Target, NinG recombination protein: MISGTRLIQLNALIQAGKSHDFYSWPEWDKLRREVLKLDNYECQRCKGMCRYRRAAIVHHVKHLRDRPDLALSVYDGDDRQLVSVCKRCHEELHPESQRQFKKNRAPLTLERWD

Starting nanobody binder, numbered sequentially along the chain: QLQLVESGGGLVQAGGSLRLSCTASGRDFRMGWFRQGPGKEREFVASISSSGGSTYYADSVKGRFTISRDNAKNTLYLQMNSLKSEDTAVYYCAKAYAIHFGPETTVIADDGVWGKGTRVTVSS

Here is the predicted structure of the unmutated complex.
């Protein structure tokens, strides 16, 4: 949960076009690590397709600009707001923001054991 | 700790129907049905929100299966109609969550808690 003080600060960053500074916050780094652990370091989109990929990124389902109140929330009701994804899935969700020629990244692909 | 008990499985002829039940020790979360067929990975079948207002189904079961819940009894149901041999599996209920990637919705079981499951065998 984002604090009222931090929400004011985040809104100011968004208005100033500096929302990327949010990702340097200690609260974000701590929560990002917790979400990765919650997700067992697995890409959740791939997991839903019965595939294993190691997660690389914690993604905001609703963007900071649209829902700054959810910036530090794992859930939005019954739905996940923060979700661990692999780099491929993250880029598929944001294709216009990515140049091609990606650096070689090699997440391990393992069968799911449940 | 969340506890889950599935029931209602059995042997049924193709085209037949079964109703599965799951009692849970709580209710303020999304619940789902998942299944594991012979030699296959466990897969999503259906989910329902904590309020009962939002449902999702795997394409393979749409129009044939209906998920519901009774929050007064902490009970989740799966009505399975027009059963096919490919529906043969052990069925599990689980706490779940949904992820929305634009128009795409993915439903994931909470890995921490599974019941024993209930076996459904569809004979041809």
């Amino acid at each position: 949960m984002i604090s009222g003080t931090r929400l004011i600060q985040l809104n100011a960053l968004i208005q100033a076009g500096k929302s990327h500074d949010f990702y340097s916050w200690p609260e974000w780094d701590k929560l990002r690590r917790e979400v990765l652990k919650l997700d067992n370091y697995e890409c959740q989109r791939c997991k839903g397709m019965c595939r294993y990929r190691r997660a690389a990124i914690v993604h905001h389902v609703k963007h900071l600009r649209d829902r700054p109140d959810l910036a530090l929330s794992v859930y939005d009701g019954d739905d996940r707001q923060l979700v661990s994804v692999c780099k491929r899935c993250h880029e598929e969700l944001h294709p216009e923001s990515q140049r091609q020629f990606k650096k070689n990244r090699a997440p391990l692909t393992l069968e799911r054991w449940d | 700790q969340l506890q889950l008990v599935e029931s209602g499985g059995g042997l049924v002829q193709a085209g037949g129907s079964l109703r599965l039940s799951c009692t849970a020790s709580g209710r303020d979360f999304r619940m789902g049905w998942f299944r594991q067929g012979p030699g296959k990975e466990r897969e999503f079948v259906a989910s329902i929100s904590s309020s009962g207002g939002s449902t999702y189904y795997a394409d393979s079961v749409k129009g044939r299966f209906t998920i519901s819940r009774d929050n007064a009894k902490n009970t989740l149901y799966l009505q399975m109609n027009s059963l096919k041999s490919e529906d043969t599996a052990v069925y599990y209920c689980a706490k779940a969550y949904a992820i929305h990637f634009g128009p795409e919705t993915t439903v994931i079981a909470d890995d921490g808690v599974w019941g024993k499951g209930t076996r459904v065998t569809v004979s041809s």

Every judgement of binding here is computed from structures that are themselves predicted, and nothing is measured.

## Trial 1

R30Y+A98S+D111E ranks about level with the starting design, which remains the reference. Binder Y30 still rests against target D78 but lacks arginine's salt bridge to D79, while binder S98 adds hydrogen bonds to both aspartates. Binder E111 keeps the salt bridge to target K47 and sheds both a hydrogen bond to N40 and a close approach to negatively charged E42. Gains and losses may cancel.

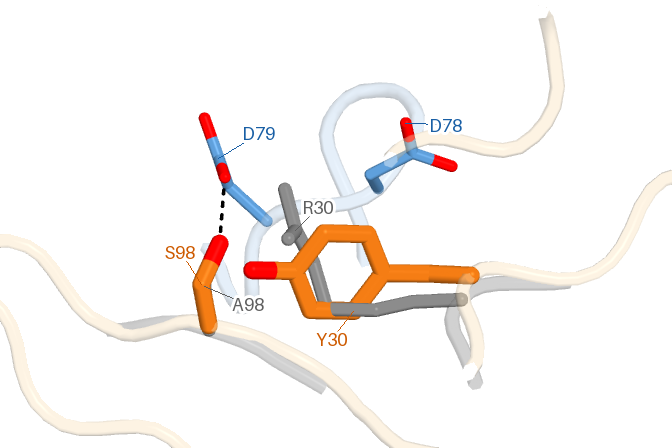
Binder swaps A98S and R30Y beside target D78 and D79, with old side chains gray, new ones orange and target residues blue. Only one of the repeated predictions is pictured each time, with dashes for its possible hydrogen bonds; some don't hold up in repeat predictions, and the text doesn't count them.

## Trial 2

With F29K+F101M+D111E, computed binding goes down. Binder M101 retains contact with target R45, V85 and L93 but misses V83, which the phenylalanine ring reaches. Neither K29 nor E111 of the binder settles against the target, so the salt bridge to target K47 disappears. Either loss could contribute.

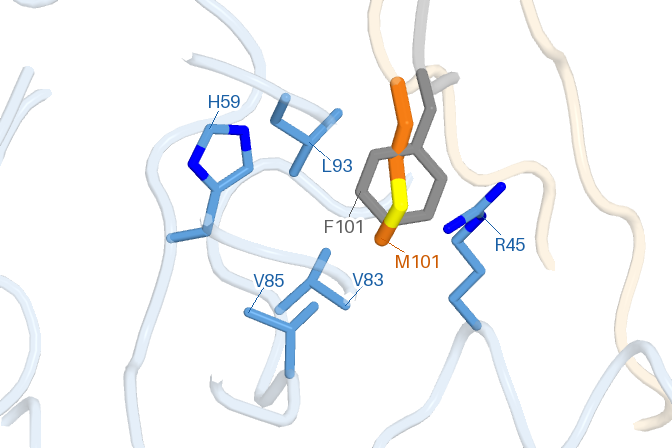
Binder swap F101M among target R45, H59, V83, V85 and L93.

## Trial 3

R30K+S50D+F101H ranks far lower than the reference. Where binder F101 spans target R45, V83, V85 and L93, the smaller, more polar histidine meets only L93. Binder D50 also puts a negative charge beside target D78. Poorer hydrophobic packing and repulsion plausibly outweigh the salt bridges from binder K30 to target D78 and D79.

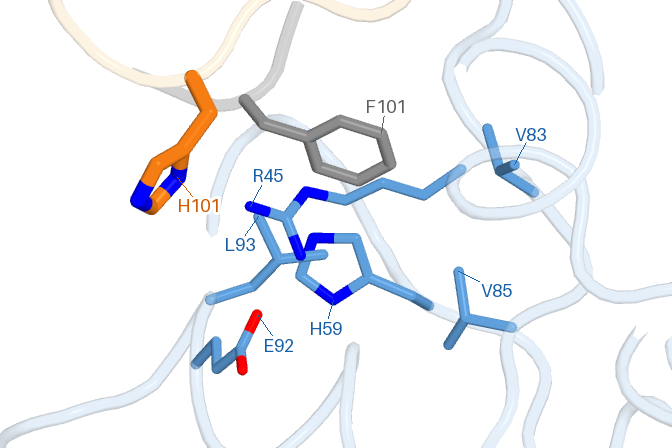
Binder swap F101H with target R45, V83, V85 and L93.

## Trial 4

The modelled interface deteriorates sharply with E104Y+T106D+I108E. The binder cannot be placed reliably, so only the old contacts offer clues. In the reference, binder E104 pairs with target R45, and binder I108 lies against target Q44 and K47. Removing that salt bridge and charging a hydrophobic contact may both be costly.

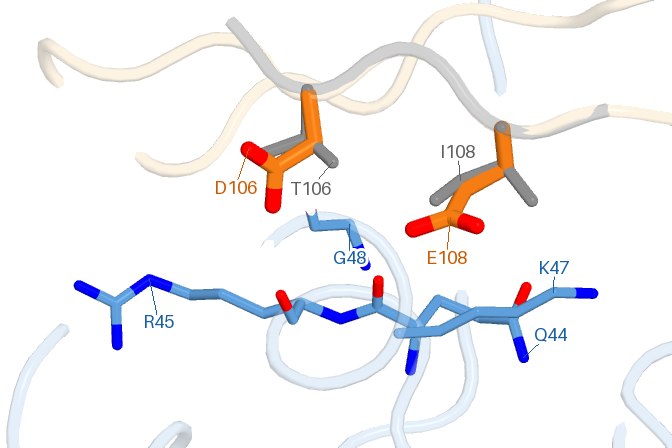
Binder swaps I108E and T106D, overlaid on the earlier pose near target Q44, R45, K47 and G48.

## Trial 5

R30H+I99R+H100I sends computed binding far down and leaves the binder's placement uncertain. In the reference, binder I99 nestles against target Q44, R80 and V83, where an arginine would probably face crowding and like charge. The other swaps remove the side chains that bond to target D79, so the cause cannot be narrowed to one position.

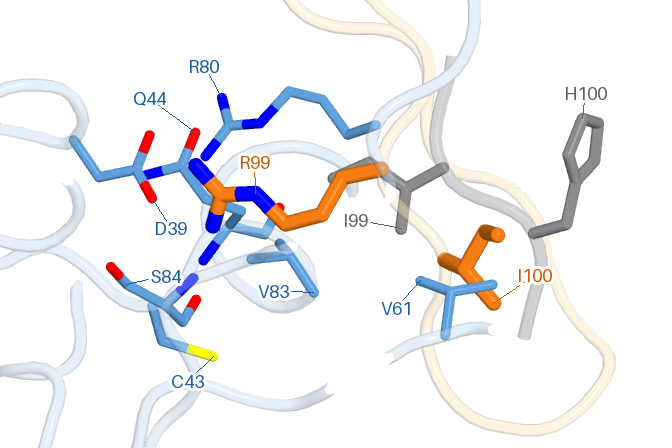
Binder swaps I99R and H100I, superimposed on the earlier pose with target Q44, V61, R80 and V83.

## Trial 6

I108L ranks higher and becomes the reference. Binder L108 touches target Q44 and K47, just as isoleucine does. The gain belongs to this lone swap, but the unchanged partners do not explain it. Leucine branches farther from the backbone and may fit these long side chains better.

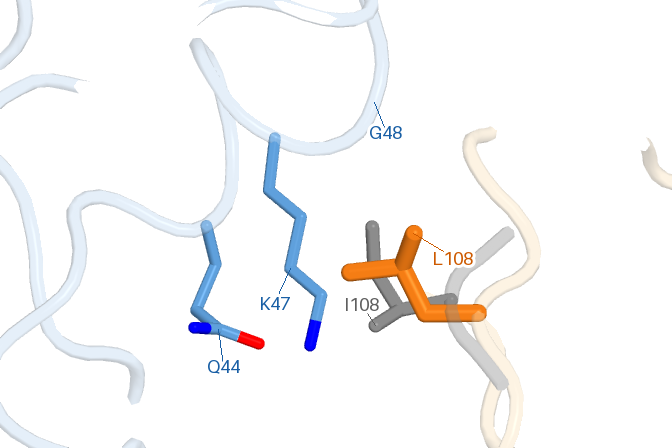
Binder swap I108L next to target Q44, K47 and G48.

## Trial 7

Under S50R+I99V+H100R, the modelled interface deteriorates. Binder R50 gains a salt bridge to target D78, but the shorter binder V99 no longer reaches target Q44. Binder R100 gives up histidine's hydrogen bond and packing with target D79 and only grazes V61. The new charge pair apparently cannot offset these losses.

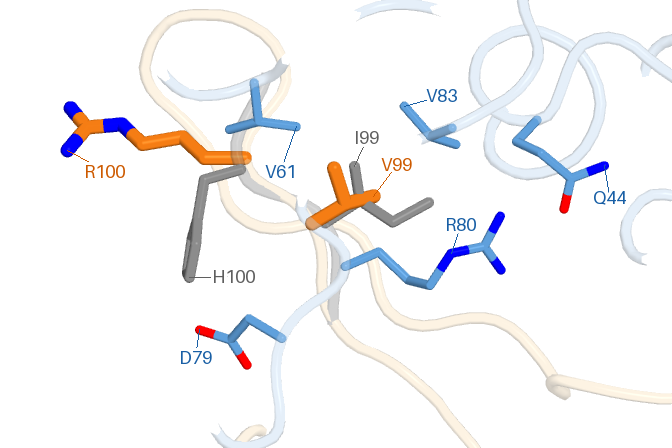
Binder swaps I99V and H100R amid target Q44, V61, D79, R80 and V83.

## Trial 8

Computed binding goes up with S49N+A98V+T106F, and all three swaps join the reference. Binder T106 only brushes target G48, whereas F106 covers target R45, G48 and M49. Glycine's lack of a side chain plausibly leaves room for a ring.

Binder V98 adds contact with target D79 while keeping its backbone hydrogen bond to R80, and binder N49 settles against target D78. Elsewhere, binder Y97 gains a hydrogen bond to target K47 and binder F101 reaches target C89, although binder S50 loses its hydrogen bonds to target D78. No single swap can take the credit.

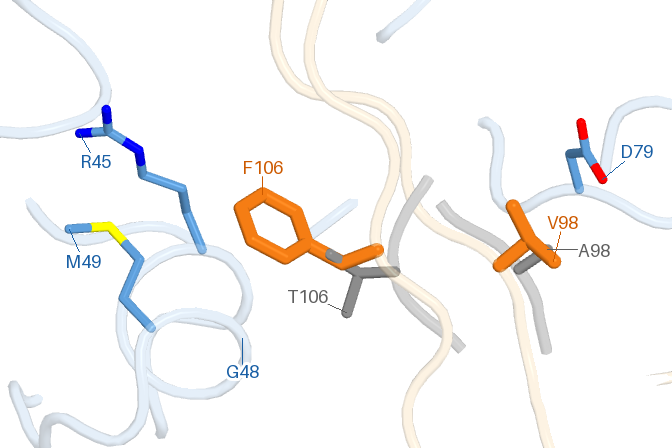
Binder swaps A98V and T106F with target R45, G48, M49 and D79.

## Trial 9

T55I+F106Y+G112D improves the modelled interface and is carried forward as the reference. Binder Y106 covers target R45, G48 and M49 as phenylalanine does. Binder I55 makes no lasting contact, and binder D112 only skims target N40. The contacts leave this gain unexplained.

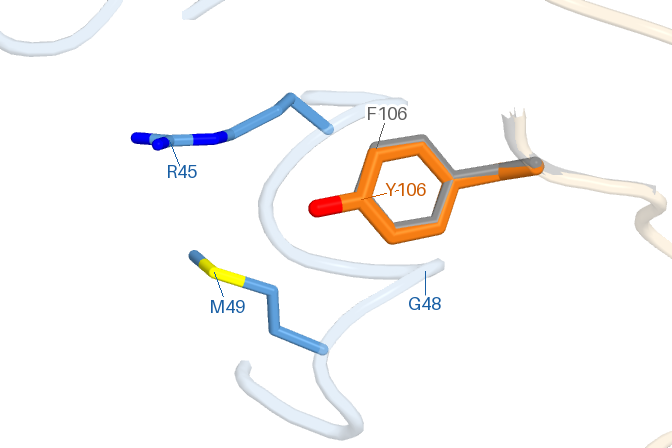
Binder swap F106Y beside target R45, G48 and M49.

## Trial 10

N49M+Y106E+D112S ranks much lower. Binder E106 keeps target G48 and finds a salt bridge with target R105, but loses the ring's contacts with R45 and M49. Hydrogen bonds from binder Y97 and A109 to target K47 also vanish. Binder M49 still meets target D78, and binder position 112 has little contact to lose, so the missing ring is a likely, though unproven, cause.

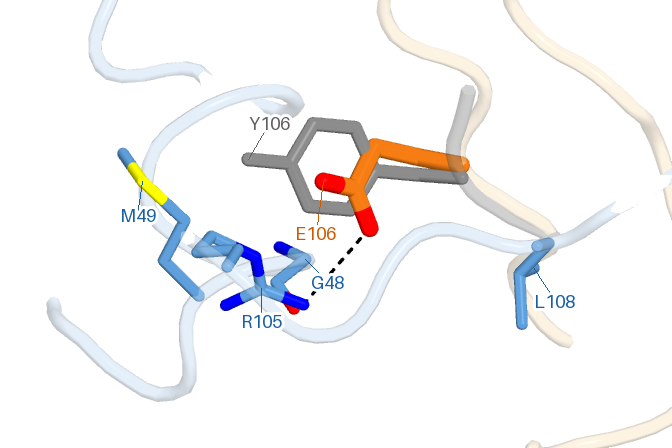
Binder swap Y106E near target G48, M49 and R105, with the old binder overlaid on the new pose.

## Trial 11

S54K leaves computed binding essentially unchanged and is not kept. Binder S54 sits at the fringe of target D78, while the longer lysine reaches target L110. A new contact from such a flexible side chain may be worth little.

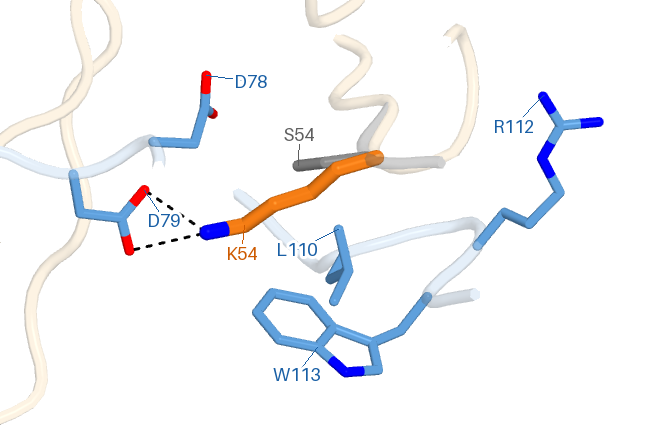
Binder swap S54K near target D78, D79 and L110, with the old binder fitted to the new pose.

## Trial 12

With R30Y+H100R+F101I, the modelled interface deteriorates badly. Binder Y30 cannot form the salt bridge that R30 now makes with target D78, though binder R100 gains one with target D79. Binder I101 touches target V83 in place of C89, and binder Y106 loses target R45. Hydrophobicity alone may not suffice at binder position 101, but the accompanying swaps cloud that reading.

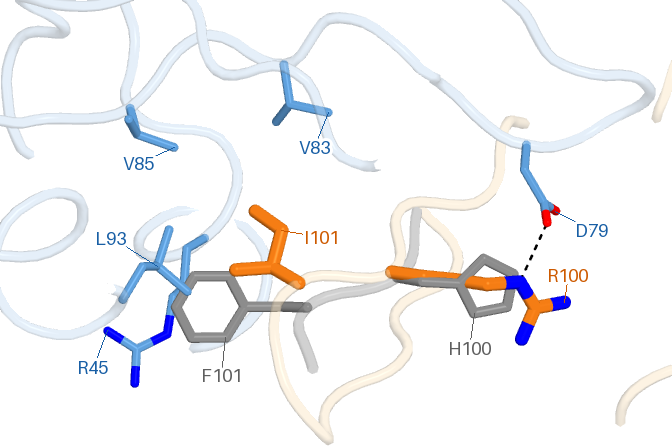
Binder swaps F101I and H100R with target R45, D79, V83 and L93, the old binder superimposed on the new pose.

## Trial 13

Y97L takes computed binding steeply down. Binder Y97 hydrogen-bonds to target Q44 and K47 and lies against Q44 and R80, whereas leucine keeps only the R80 contact. The binder shifts, losing backbone hydrogen bonds from its V98 to target R80 and its A109 to target K47. This isolated swap suggests that tyrosine's ring and hydroxyl help seat the whole loop.

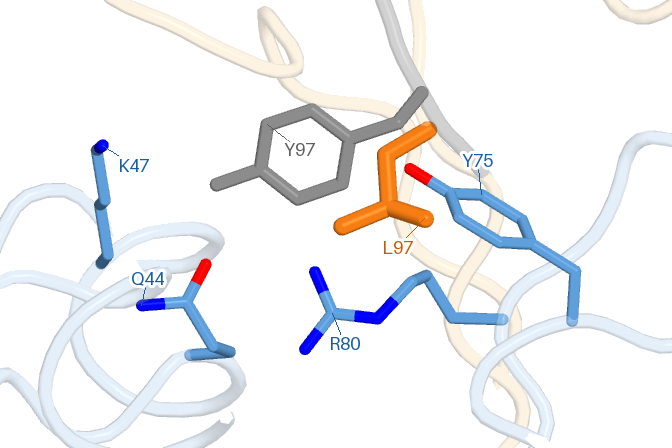
Binder swap Y97L among target Q44, K47, Y75 and R80.

## Trial 14

F101Y+L108Y+D111E ranks far below the reference. The pose moves: binder Y101 loses target C89, binder Y108 trades target Q44 for G48, and binder E111 makes no salt bridge with target K47. Binder Y97 and A109 lose their hydrogen bonds to that lysine too. Each swap adds bulk, which may be more than this surface accommodates.

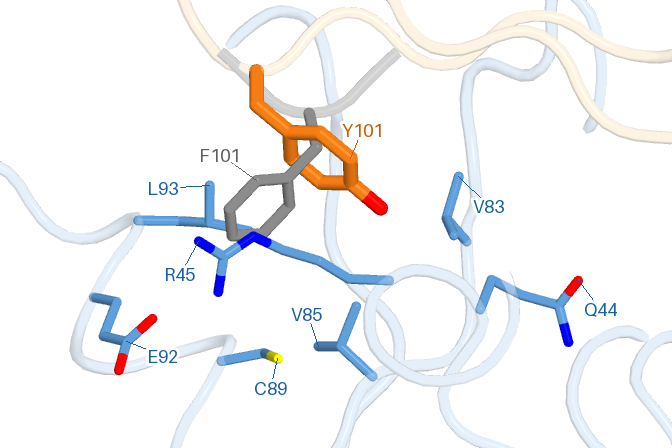
Binder swap F101Y with target R45, V83, V85, C89 and L93.

## Trial 15

Computed binding goes down with A96G+I99V+L108I. Binder V99 again falls short of target Q44, and binder I108 undoes an earlier favorable swap, despite adding contact with target G48. Binder position 96 has no stable target contact either way, though glycine could loosen the loop. The hydrogen bond from binder Y97 to target K47 is also lost.

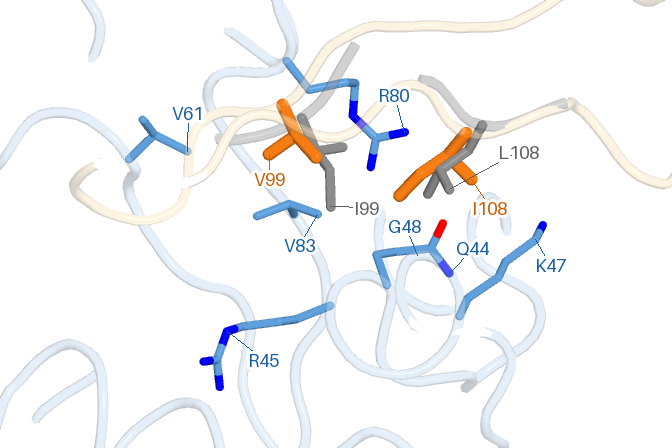
Binder swaps I99V and L108I beside target Q44, K47, G48, R80 and V83.

## Trial 16

R30K ranks lower. Binder K30 preserves the positive charge but scarcely reaches target D78, so the salt bridge goes, as does contact between binder Y106 and target R45. Arginine's longer reach and broader charged group probably suit this pose better.

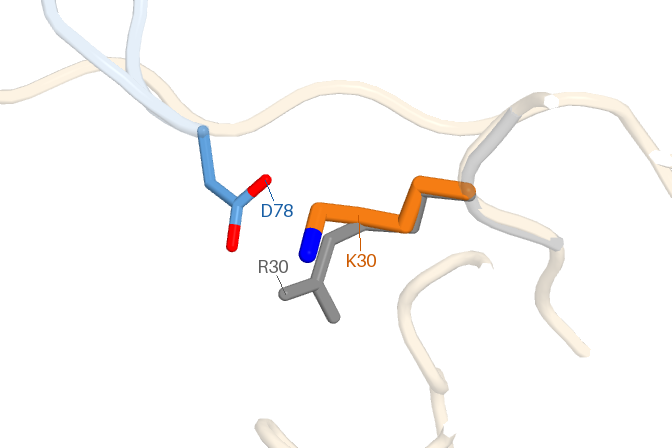
Binder swap R30K by target D78, with the old binder placed on the new pose.

## Trial 17

I99E makes the modelled interface deteriorate severely. Binder E99 still meets target Q44, R80 and V83 and even forms a salt bridge with R80, but it brings negative charge close to target D39. The pose shifts, and binder Y97, F101 and Y106 lose target K47, C89 and R45, respectively. Repulsion and the cost of burying a charge probably exceed the bridge's value.

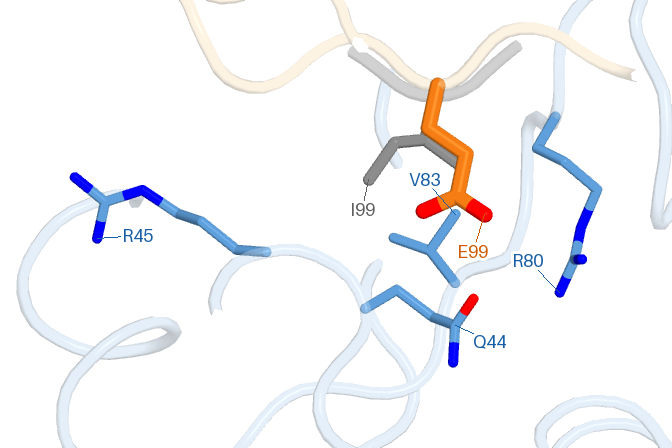
Binder swap I99E amid target Q44, R45, R80 and V83.

## What the target wants

The best design comes from trial 9. It carries S49N+T55I+A98V+T106Y+I108L+G112D, ranks far higher than the start and has a confidently predicted interface.

Final sequence: QLQLVESGGGLVQAGGSLRLSCTASGRDFRMGWFRQGPGKEREFVASINSSGGSIYYADSVKGRFTISRDNAKNTLYLQMNSLKSEDTAVYYCAKAYVIHFGPETYVLADDDVWGKGTRVTVSS

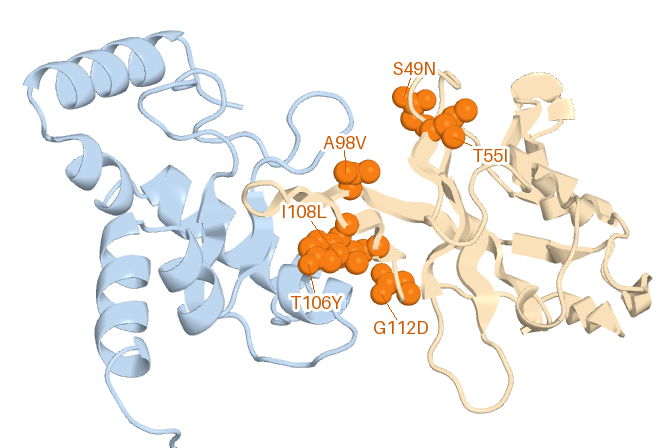
The whole final complex, with the target pale blue, the binder pale orange and side chains that differ from the start as orange spheres.

The predictions favor an interface carried mainly by binder residues 97 to 111. Single swaps give the clearest support to binder Y97 for bonding to target Q44 and K47, uncharged binder I99 against target Q44, R80 and V83, and binder L108 against target Q44 and K47. Outside that loop, they favor arginine at binder position 30 to pair with target D78.

Combined swaps suggest, less firmly, phenylalanine at binder position 101 against target R45, C89 and L93, and an aromatic ring at binder position 106 over target R45, G48 and M49. The best design also retains binder H100, E104 and D111 as polar partners for target D79, R45 and K47, respectively.

The predictions disfavor acidic side chains at binder positions 99, 106 and 108, shortening binder I99 and replacing binder F101, though among these only I99E is tested alone. They generally favor preserving close packing and the bonds around target K47 over adding a salt bridge at their expense.